The target is NusA, a probable transcription termination protein from Halococcus morrhuae: MRVTLSDTALRHIALFEDVTGASAVDCLVDDDRVCFLVATGEMSDAIGPDGTTVEQVEERLDKRVSLVENADTAELFVANALAPAVVHNVTISENASTVAYAEVDRADTGVAIGRDGETIETARRLAERQFDIDDIELA

The starting binder is an antibody Fv: VH: EVQLVQSGAEVKKPGSSVKVSCKASGGTFSRYAIGWVRQAPGQGLEWMGGIIPILGRADYAQKFQGRVTITADESTTTAYMELSGLTSDDTAVYYCARDYYGSGFDYWGQGTTVTVSS VL: EIVLTQSPDFQSVTPKEKVTITCRASQRIGSYLHWYQQKPDQPPKLLIKYADQSISGVPSRFSGSGSGTDFTLTINGLEAEDAGTYYCHQSYSLPWTFGPGTKVDIK

Computed backbone of the complex, before any changes:
């Protein structure tokens, strides 16, 4: 599925790729944060030693940055988007709507939701854009 | 290795149009934006607009909205800028330049002098 | 529209001296600021991208600094071939804009 990138998102992706050497396939831009969907296998390049590379991106954008690793399947994608929460299984249900049910370790439910729901909402936005998933529910 | 070659100089009458071409070679055409920047005699640089060929999306500076049309042809790796309703204030050198999503114009065409005179 | 201002408008400088050119943006633009050199009858040439990143083939005497609204281009040890006009350019938001330019002559 082809996603539409705003001019701002394209500019942020270009800077991200220049600073990190990693590729981004999507970018969510908010007032105080940016989330990059990083190409599979390139997360370590994006983060850098002790997070120093992603910190340089934050400094240059003057915004907080979060990273999600891309995946070829919806199930793995949802699990990646909820990282670092431990996800045991993801089941996709296609009834009236398409819903991903993520079995998250009970100790990690708070991590999966994130501060002010930021992690789960970011995961929902990316899953909708990349896989046409209407919602993610924690099981 | 990347090269941008523009069409030749033009002399135009007020009220007419000009279309300048920019042929790109030596790189990937479709993923880079082609921007158009003009410079009146003795003046600074003025961004007119640009296009990302793979997306087909053109953006224009408000000053030129309605008078400028920027297009690209992937099959010939050529971008075009057409400016209509010319006045003497449009006398300038017109440059095309390559950009990767706001990383700066790294390669420039040689410039096309457009002279508008009655 | 983001307005860029440059200072000074003009400098006449003795070879080997340090040249400092400033660019100020009318709003915060992060590091989305680029520097160009233009010699007479030539297209501009990119010197520095993203405020402080070097460009292959550009002499190391050229460096950039700054973020937010205040940016500086420095030429450490001016050479005769550095005479020309220097422009800053923001790519933070459309429409993209250039500074008015700073002309540098050899004294």
């Amino acid at each position: 599925m082809r996603v539409t990138l705003s001019d701002t998102a394209l500019r942020h992706i270009a800077l991200f790729e220049d600073v990190t050497g990693a590729s981004a396939v999507d970018c969510l831009v908010d007032d105080d944060r940016v989330c990059f969907l990083v190409a599979t296998g390139e997360m370590s390049d994006a983060i850098g030693p002790d997070g120093t590379t992603v910190e340089q991106v934050e400094e240059r954008l003057d915004k907080r940055v979060s990273l999600v690793e891309n995946a070829d399947t919806a199930e793995l994608f949802v699990a990646n988007a909820l990282a670092p929460a431990v996800v045991h299984n993801v089941t996709i249900s296609e009834n009236a709507s398409t819903v991903a049910y993520a079995e998250v370790d009970r100790a990690d439910t708070g991590v999966a939701i994130g501060r002010d729901g930021e992690t789960i909402e970011t995961a929902r936005r990316l899953a909708e854009r990349q896989f046409d998933i209407d919602d993610i529910e924690l099981a | 290795e990347v090269q941008l070659v523009q069409s030749g100089a033009e002399v135009k009458k007020p009220g007419s149009s000009v279309k300048v071409s920019c042929k790109a070679s030596g790189g990937t055409f479709s993923r880079y934006a082609i921007g158009w920047v003009r410079q009146a005699p003795g003046q600074g640089l003025e961004w007119m607009g640009g296009i990302i060929p793979i997306l087909g999306r053109a953006d224009y500076a408000q000053k030129f909205q309605g008078r400028v049309t920027i297009t690209a042809d992937e099959s010939t790796t050529t971008a075009y800028m057409e400016l209509s309703g010319l006045t003497s204030d449009d006398t300038a050198v017109y440059y095309c330049a390559r950009d990767y999503y706001g990383s700066g114009f790294d390669y420039w065409g040689q410039g096309t002098t457009v002279t508008v005179s009655s | 529209e983001i307005v860029l201002t440059q200072s000074p408008d003009f400098q006449s400088v003795t070879p080997k001296e340090k040249v400092t050119i400033t660019c100020r943006a009318s709003q915060r633009i992060g590091s989305y600021l680029h520097w160009y050199q233009q010699k007479p009858d030539q297209p501009p040439k990119l010197l520095i991208k993203y405020a402080d990143q070097s460009i292959s083939g550009v002499p190391s005497r050229f460096s950039g600094s700054g973020s937010g609204t205040d940016f500086t281009l420095t030429i450490n040890g001016l050479e005769a071939e550095d005479a020309g006009t220097y422009y800053c350019h923001q790519s933070y938001s459309l429409p993209w804009t250039f500074g008015p330019g700073t002309k540098v002559d050899i004294k």

The site on NusA comprises helical residues D7, L10, R11, H12, A14, L15, E17, D18, R60 and L61, with loop residues T4, L5, S6, D62 and K63. Numbering is sequential along each chain, and binder residues are marked VH or VL. All structures and binding effects here are computed, and none is measured. Each mutant is compared with the reference, the best design so far.

## Mutant 1: CDR-L2 and CDR-L3

VL takes D to S at position 52 and S to D at position 93. The starting Fv has no reliable placement on NusA, so neither old residue has assignable contacts. Moving the negative charge between loops makes no predicted difference, and the reference stays.

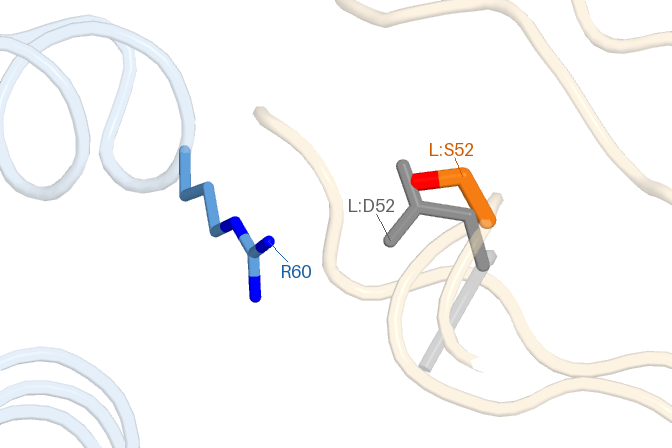
VL D to S at position 52, with the old side chain gray, the new one orange and target R60 blue. In every panel, a dashed line is a polar contact in that particular model; some don't hold up in repeat predictions, and the text doesn't count them.

## Mutant 2: CDR-H3 and CDR-L2

Y to R at position 100 of VH accompanies D to S at position 52 of VL. The prediction is just as poor. Extra positive charge here does not settle the Fv, and neither change is kept.

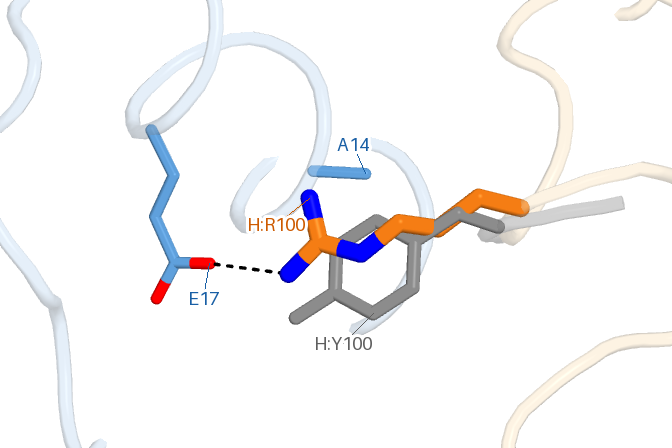
VH Y to R at position 100, with target A14 and E17.

## Mutant 3: CDR-L2 and CDR-L3

In VL, D to S at position 52 joins L to H at position 94, which swaps an aliphatic side chain for a polar ring. Predicted binding is equally poor and the placement remains uncertain. This mutant nevertheless becomes the reference, carrying both changes forward.

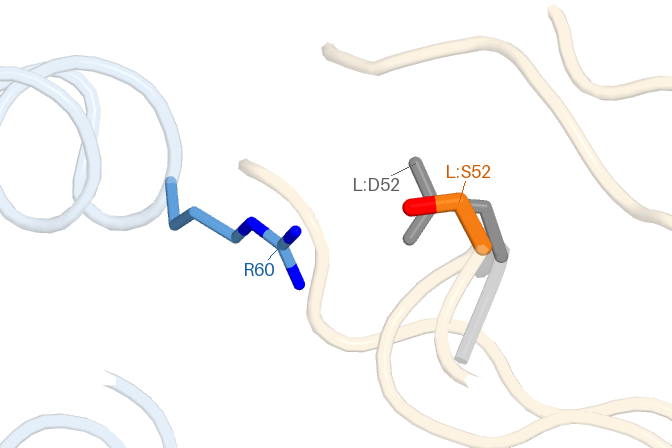
VL D to S at position 52, with target R60.

## Mutant 4: CDR-H2 and CDR-L3

VH gains a larger hydrophobic group, L to W at position 55, while VL reverts, H to L at position 94. The model is no better, still lacking a defined interface, and the reference stands.

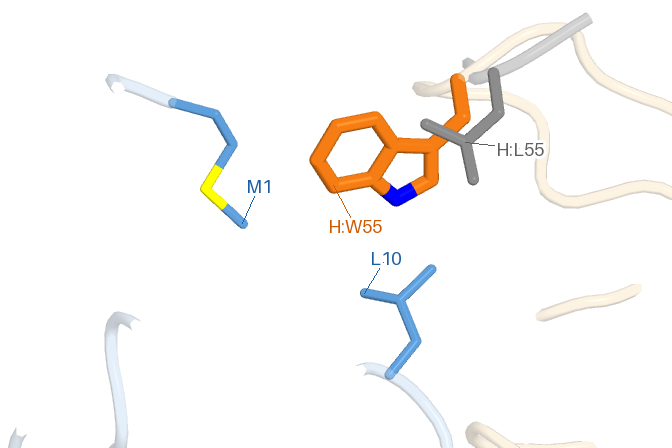
VH L to W at position 55, with target M1 and L10.

## Mutant 5: CDR-H2 and CDR-L3

D to H at position 59 removes an acid from VH, again with H to L at position 94 of VL. The pair is predicted to be neutral, leaves the docking unresolved and is dropped.

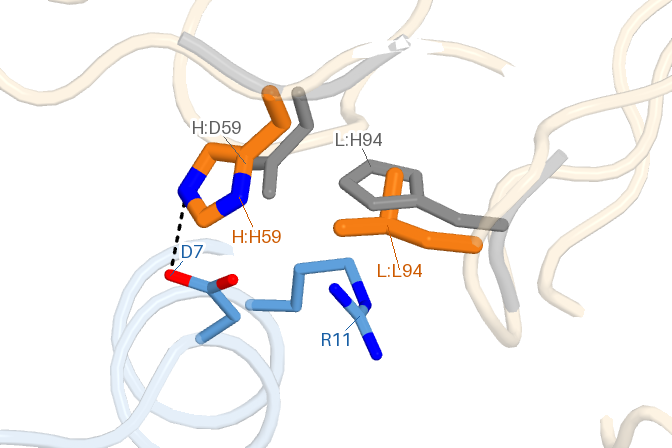
VH D to H at position 59 and VL H to L at position 94, with target D7 and R11.

## Mutant 6: CDR-H2 and CDR-L3

VH takes G to Y at position 50 and D to R at position 59. VL takes S to E at position 93 and H to L at position 94. None of the old residues has a defined partner.

The modelled interface improves greatly, and this becomes the reference. VH Y50 hydrogen-bonds to target D7, while VH R59 lies against that aspartate and forms a salt bridge. VL E93 only grazes target R11, and VL L94 brushes target D7 and R11. Offering a carboxylate both a donor and a positive charge plausibly anchors the Fv, though no single change can take the credit.

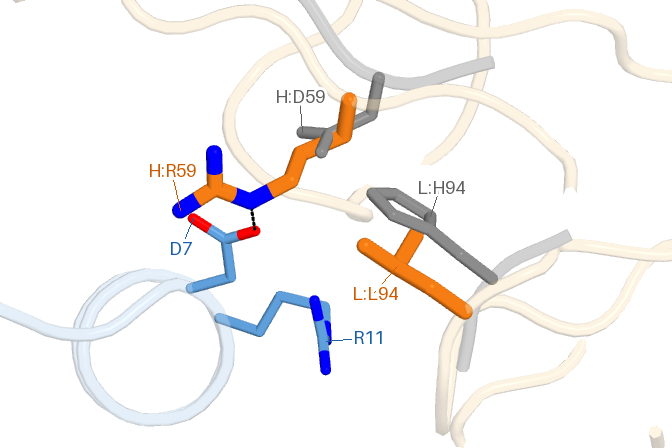
VH D to R at position 59 and VL H to L at position 94, with target D7 and R11.

## Mutant 7: CDR-H2 and CDR-L3

The VH partners of target D7 change, Y to E at position 50 and R to K at position 59. Beside target R11, VL takes E to S at position 93. The combination is predicted to be very harmful and is discarded. The Fv loses its defined placement. Lysine keeps the positive charge, but glutamate may repel target D7.

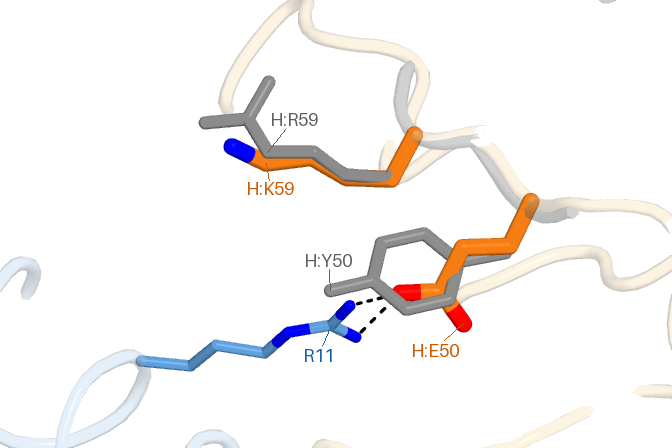
VH Y to E at position 50 and R to K at position 59, with target R11 and the old binder superimposed on the new pose.

## Mutant 8: the same positions

At the same contacts, VH takes Y to F at position 50 and R to D at position 59, and VL takes E to S at position 93. The modelled interface deteriorates sharply, leaving no trustworthy docking, so the reference stays. Phenylalanine lacks the hydroxyl that bonds to target D7, and aspartate probably adds repulsion.

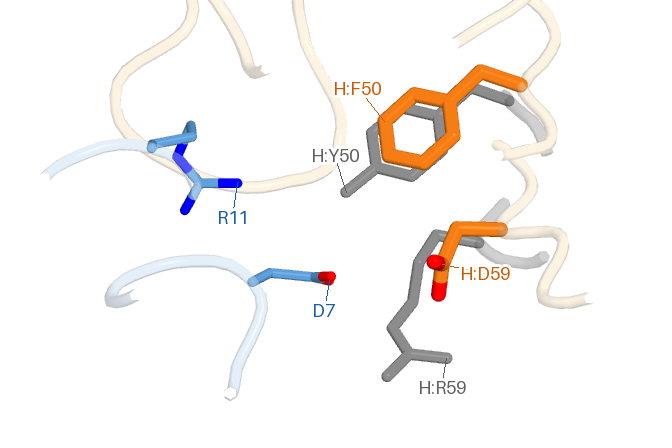
VH R to D at position 59 and Y to F at position 50, with target D7 and R11.

## Mutant 9: histidine in CDR-H2

Facing target D7, VH now takes Y to H at position 50 and R to D at position 59, with E to S at position 93 of VL. This is predicted to diminish binding severely and is not kept. No dependable placement remains. Histidine can donate a hydrogen bond, but may be too short or unable to offset the acid.

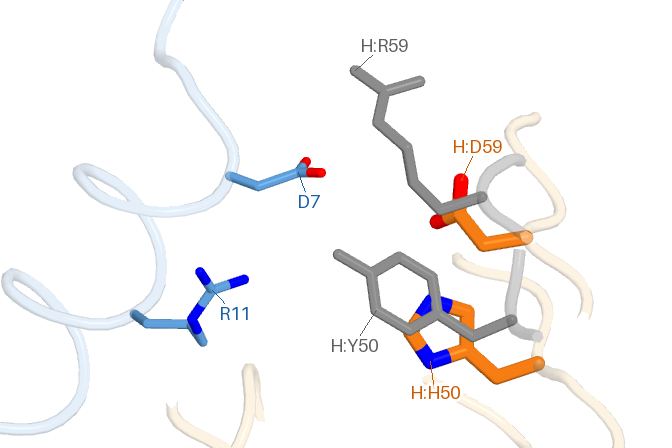
VH R to D at position 59 and Y to H at position 50, with target D7 and R11.

## Mutant 10: CDR-H2 alone

Only the VH partners of target D7 revert, Y to G at position 50 and R to D at position 59. The modelled interface deteriorates badly, and the reference holds. VL E93 and L94 evidently cannot position the Fv without at least one of these VH residues.

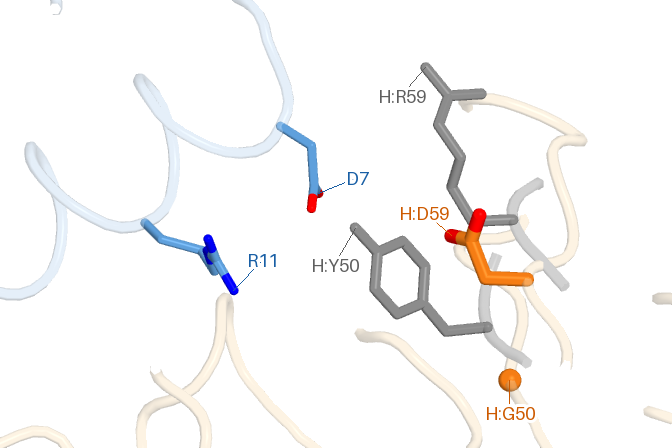
VH R to D at position 59 and Y to G at position 50, with target D7 and R11.

## Mutant 11: CDR-L3

VL takes W to Y at position 96, where the indole rests against target R11. The change is predicted to boost binding greatly and enters the reference. Tyrosine also rests against target R11, and VL L94 now sits more fully against target D7. The smaller ring may let the loop settle closer while still offering the arginine an aromatic surface.

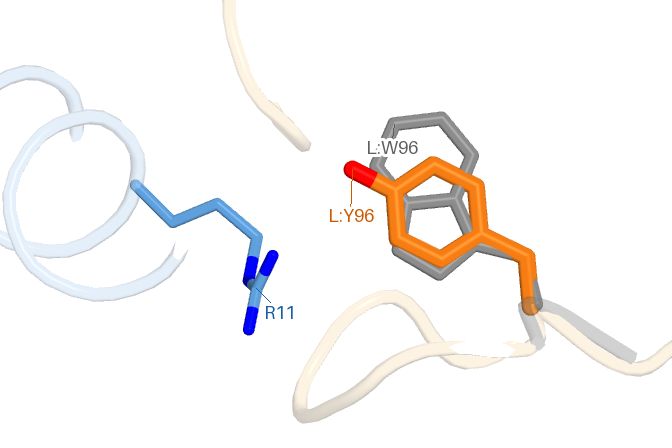
VL W to Y at position 96, with target R11.

## Mutant 12: CDR-L3

E to Q at position 93 neutralizes the VL residue that grazes target R11. The change is predicted to be harmless, but brings no gain and is not adopted. Glutamine makes the same glancing contact, suggesting that the charge matters little.

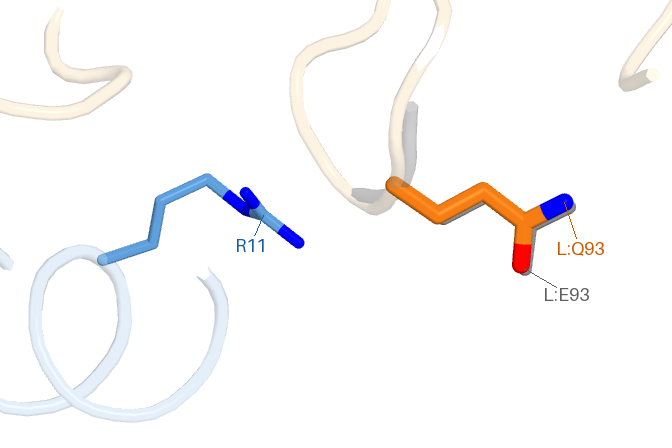
VL E to Q at position 93, with target R11.

## Mutant 13: CDR-H2 and CDR-L2

VH takes I to S at position 54 and A to T at position 58, neither in steady contact with NusA. VL takes Q to K at position 53, where glutamine hydrogen-bonds to target D18. Predicted binding hardly moves, and the reference stays.

The new VH residues remain disengaged. VL K53 forms a salt bridge with target D18 and VL S52 gains a hydrogen bond to target R60, but VH Y50 loses its bond to target D7. Gains and losses may cancel.

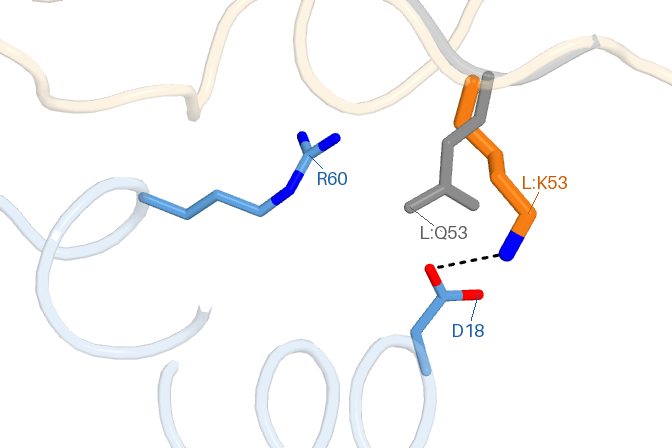
VL Q to K at position 53, with target D18 and R60.

## Mutant 14: CDR-H1

VH takes G to Y at position 27, which has no persistent target contact. The change is predicted to be neutral and is left behind. The ring finds no partner either, probably because it lies too far away.

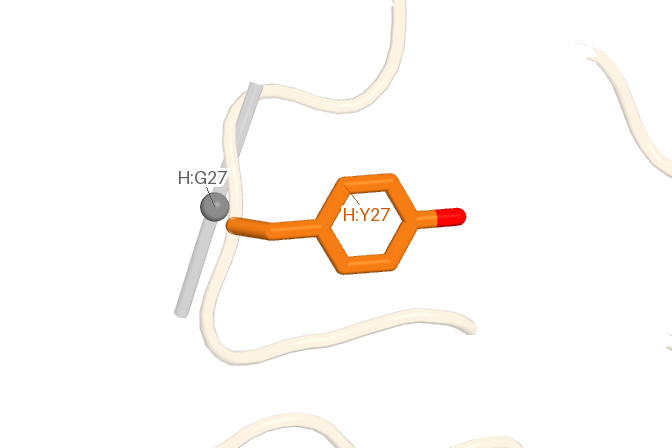
VH G to Y at position 27, with no target residue near enough to draw.

## Mutant 15: CDR-L2 and CDR-L3

VL takes Q to K at position 53, a partner of target D18, and H to Q at position 89, which makes no steady contact. The modelled interface is about as good as before, so neither is retained.

VL Q89 stays disengaged. VL K53 lies along target D18, forming a salt bridge and hydrogen-bonding to its backbone, and VL S52 again reaches target R60. These added contacts do not explain the flat result.

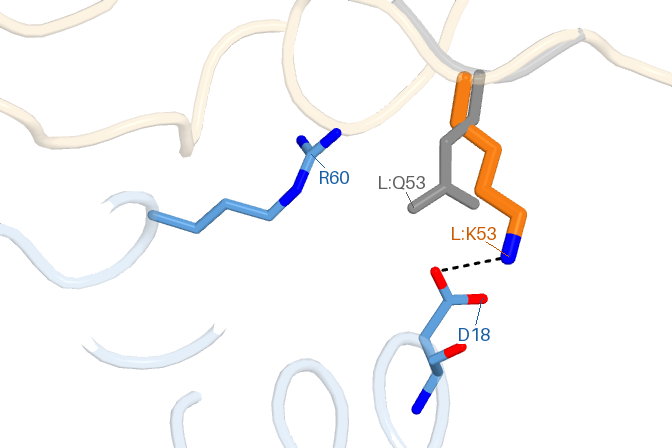
VL Q to K at position 53, with target D18 and R60.

## What the predictions favor

The best design overall is mutant 11: VH: EVQLVQSGAEVKKPGSSVKVSCKASGGTFSRYAIGWVRQAPGQGLEWMGYIIPILGRARYAQKFQGRVTITADESTTTAYMELSGLTSDDTAVYYCARDYYGSGFDYWGQGTTVTVSS VL: EIVLTQSPDFQSVTPKEKVTITCRASQRIGSYLHWYQQKPDQPPKLLIKYASQSISGVPSRFSGSGSGTDFTLTINGLEAEDAGTYYCHQSYELPYTFGPGTKVDIK

It differs from the start at VH Y50 and R59 and VL S52, E93 and Y96, and has a confidently modelled interface with far better predicted binding.

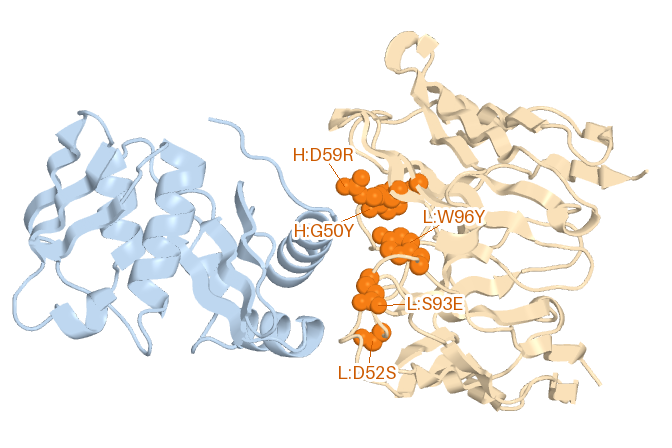
The final complex, with NusA pale blue, the Fv pale orange and side chains that differ from the start as orange spheres.

The predictions favor donors and positive charge around target D7, supplied by VH Y50, R57 and R59. At target R11 they prefer tyrosine to tryptophan at VL position 96, alongside backbone hydrogen bonds from VL S91 and Y92.

Tyrosines cover the helical surface: VH Y101 on target L10, VH Y100 on target A14, VL Y32 across target R11, H12, L15 and L61, and VL Y50 on target L15 and D18. VL K49 and R28 form salt bridges with target D18 and D62, respectively. None of these is tested in isolation.

VL position 93 tolerates glutamate or glutamine, and VL position 53 glutamine or lysine. What the predictions disfavor most is replacing the VH Y50 and R59 pair with combinations that put an acid at either position, opposite target D7.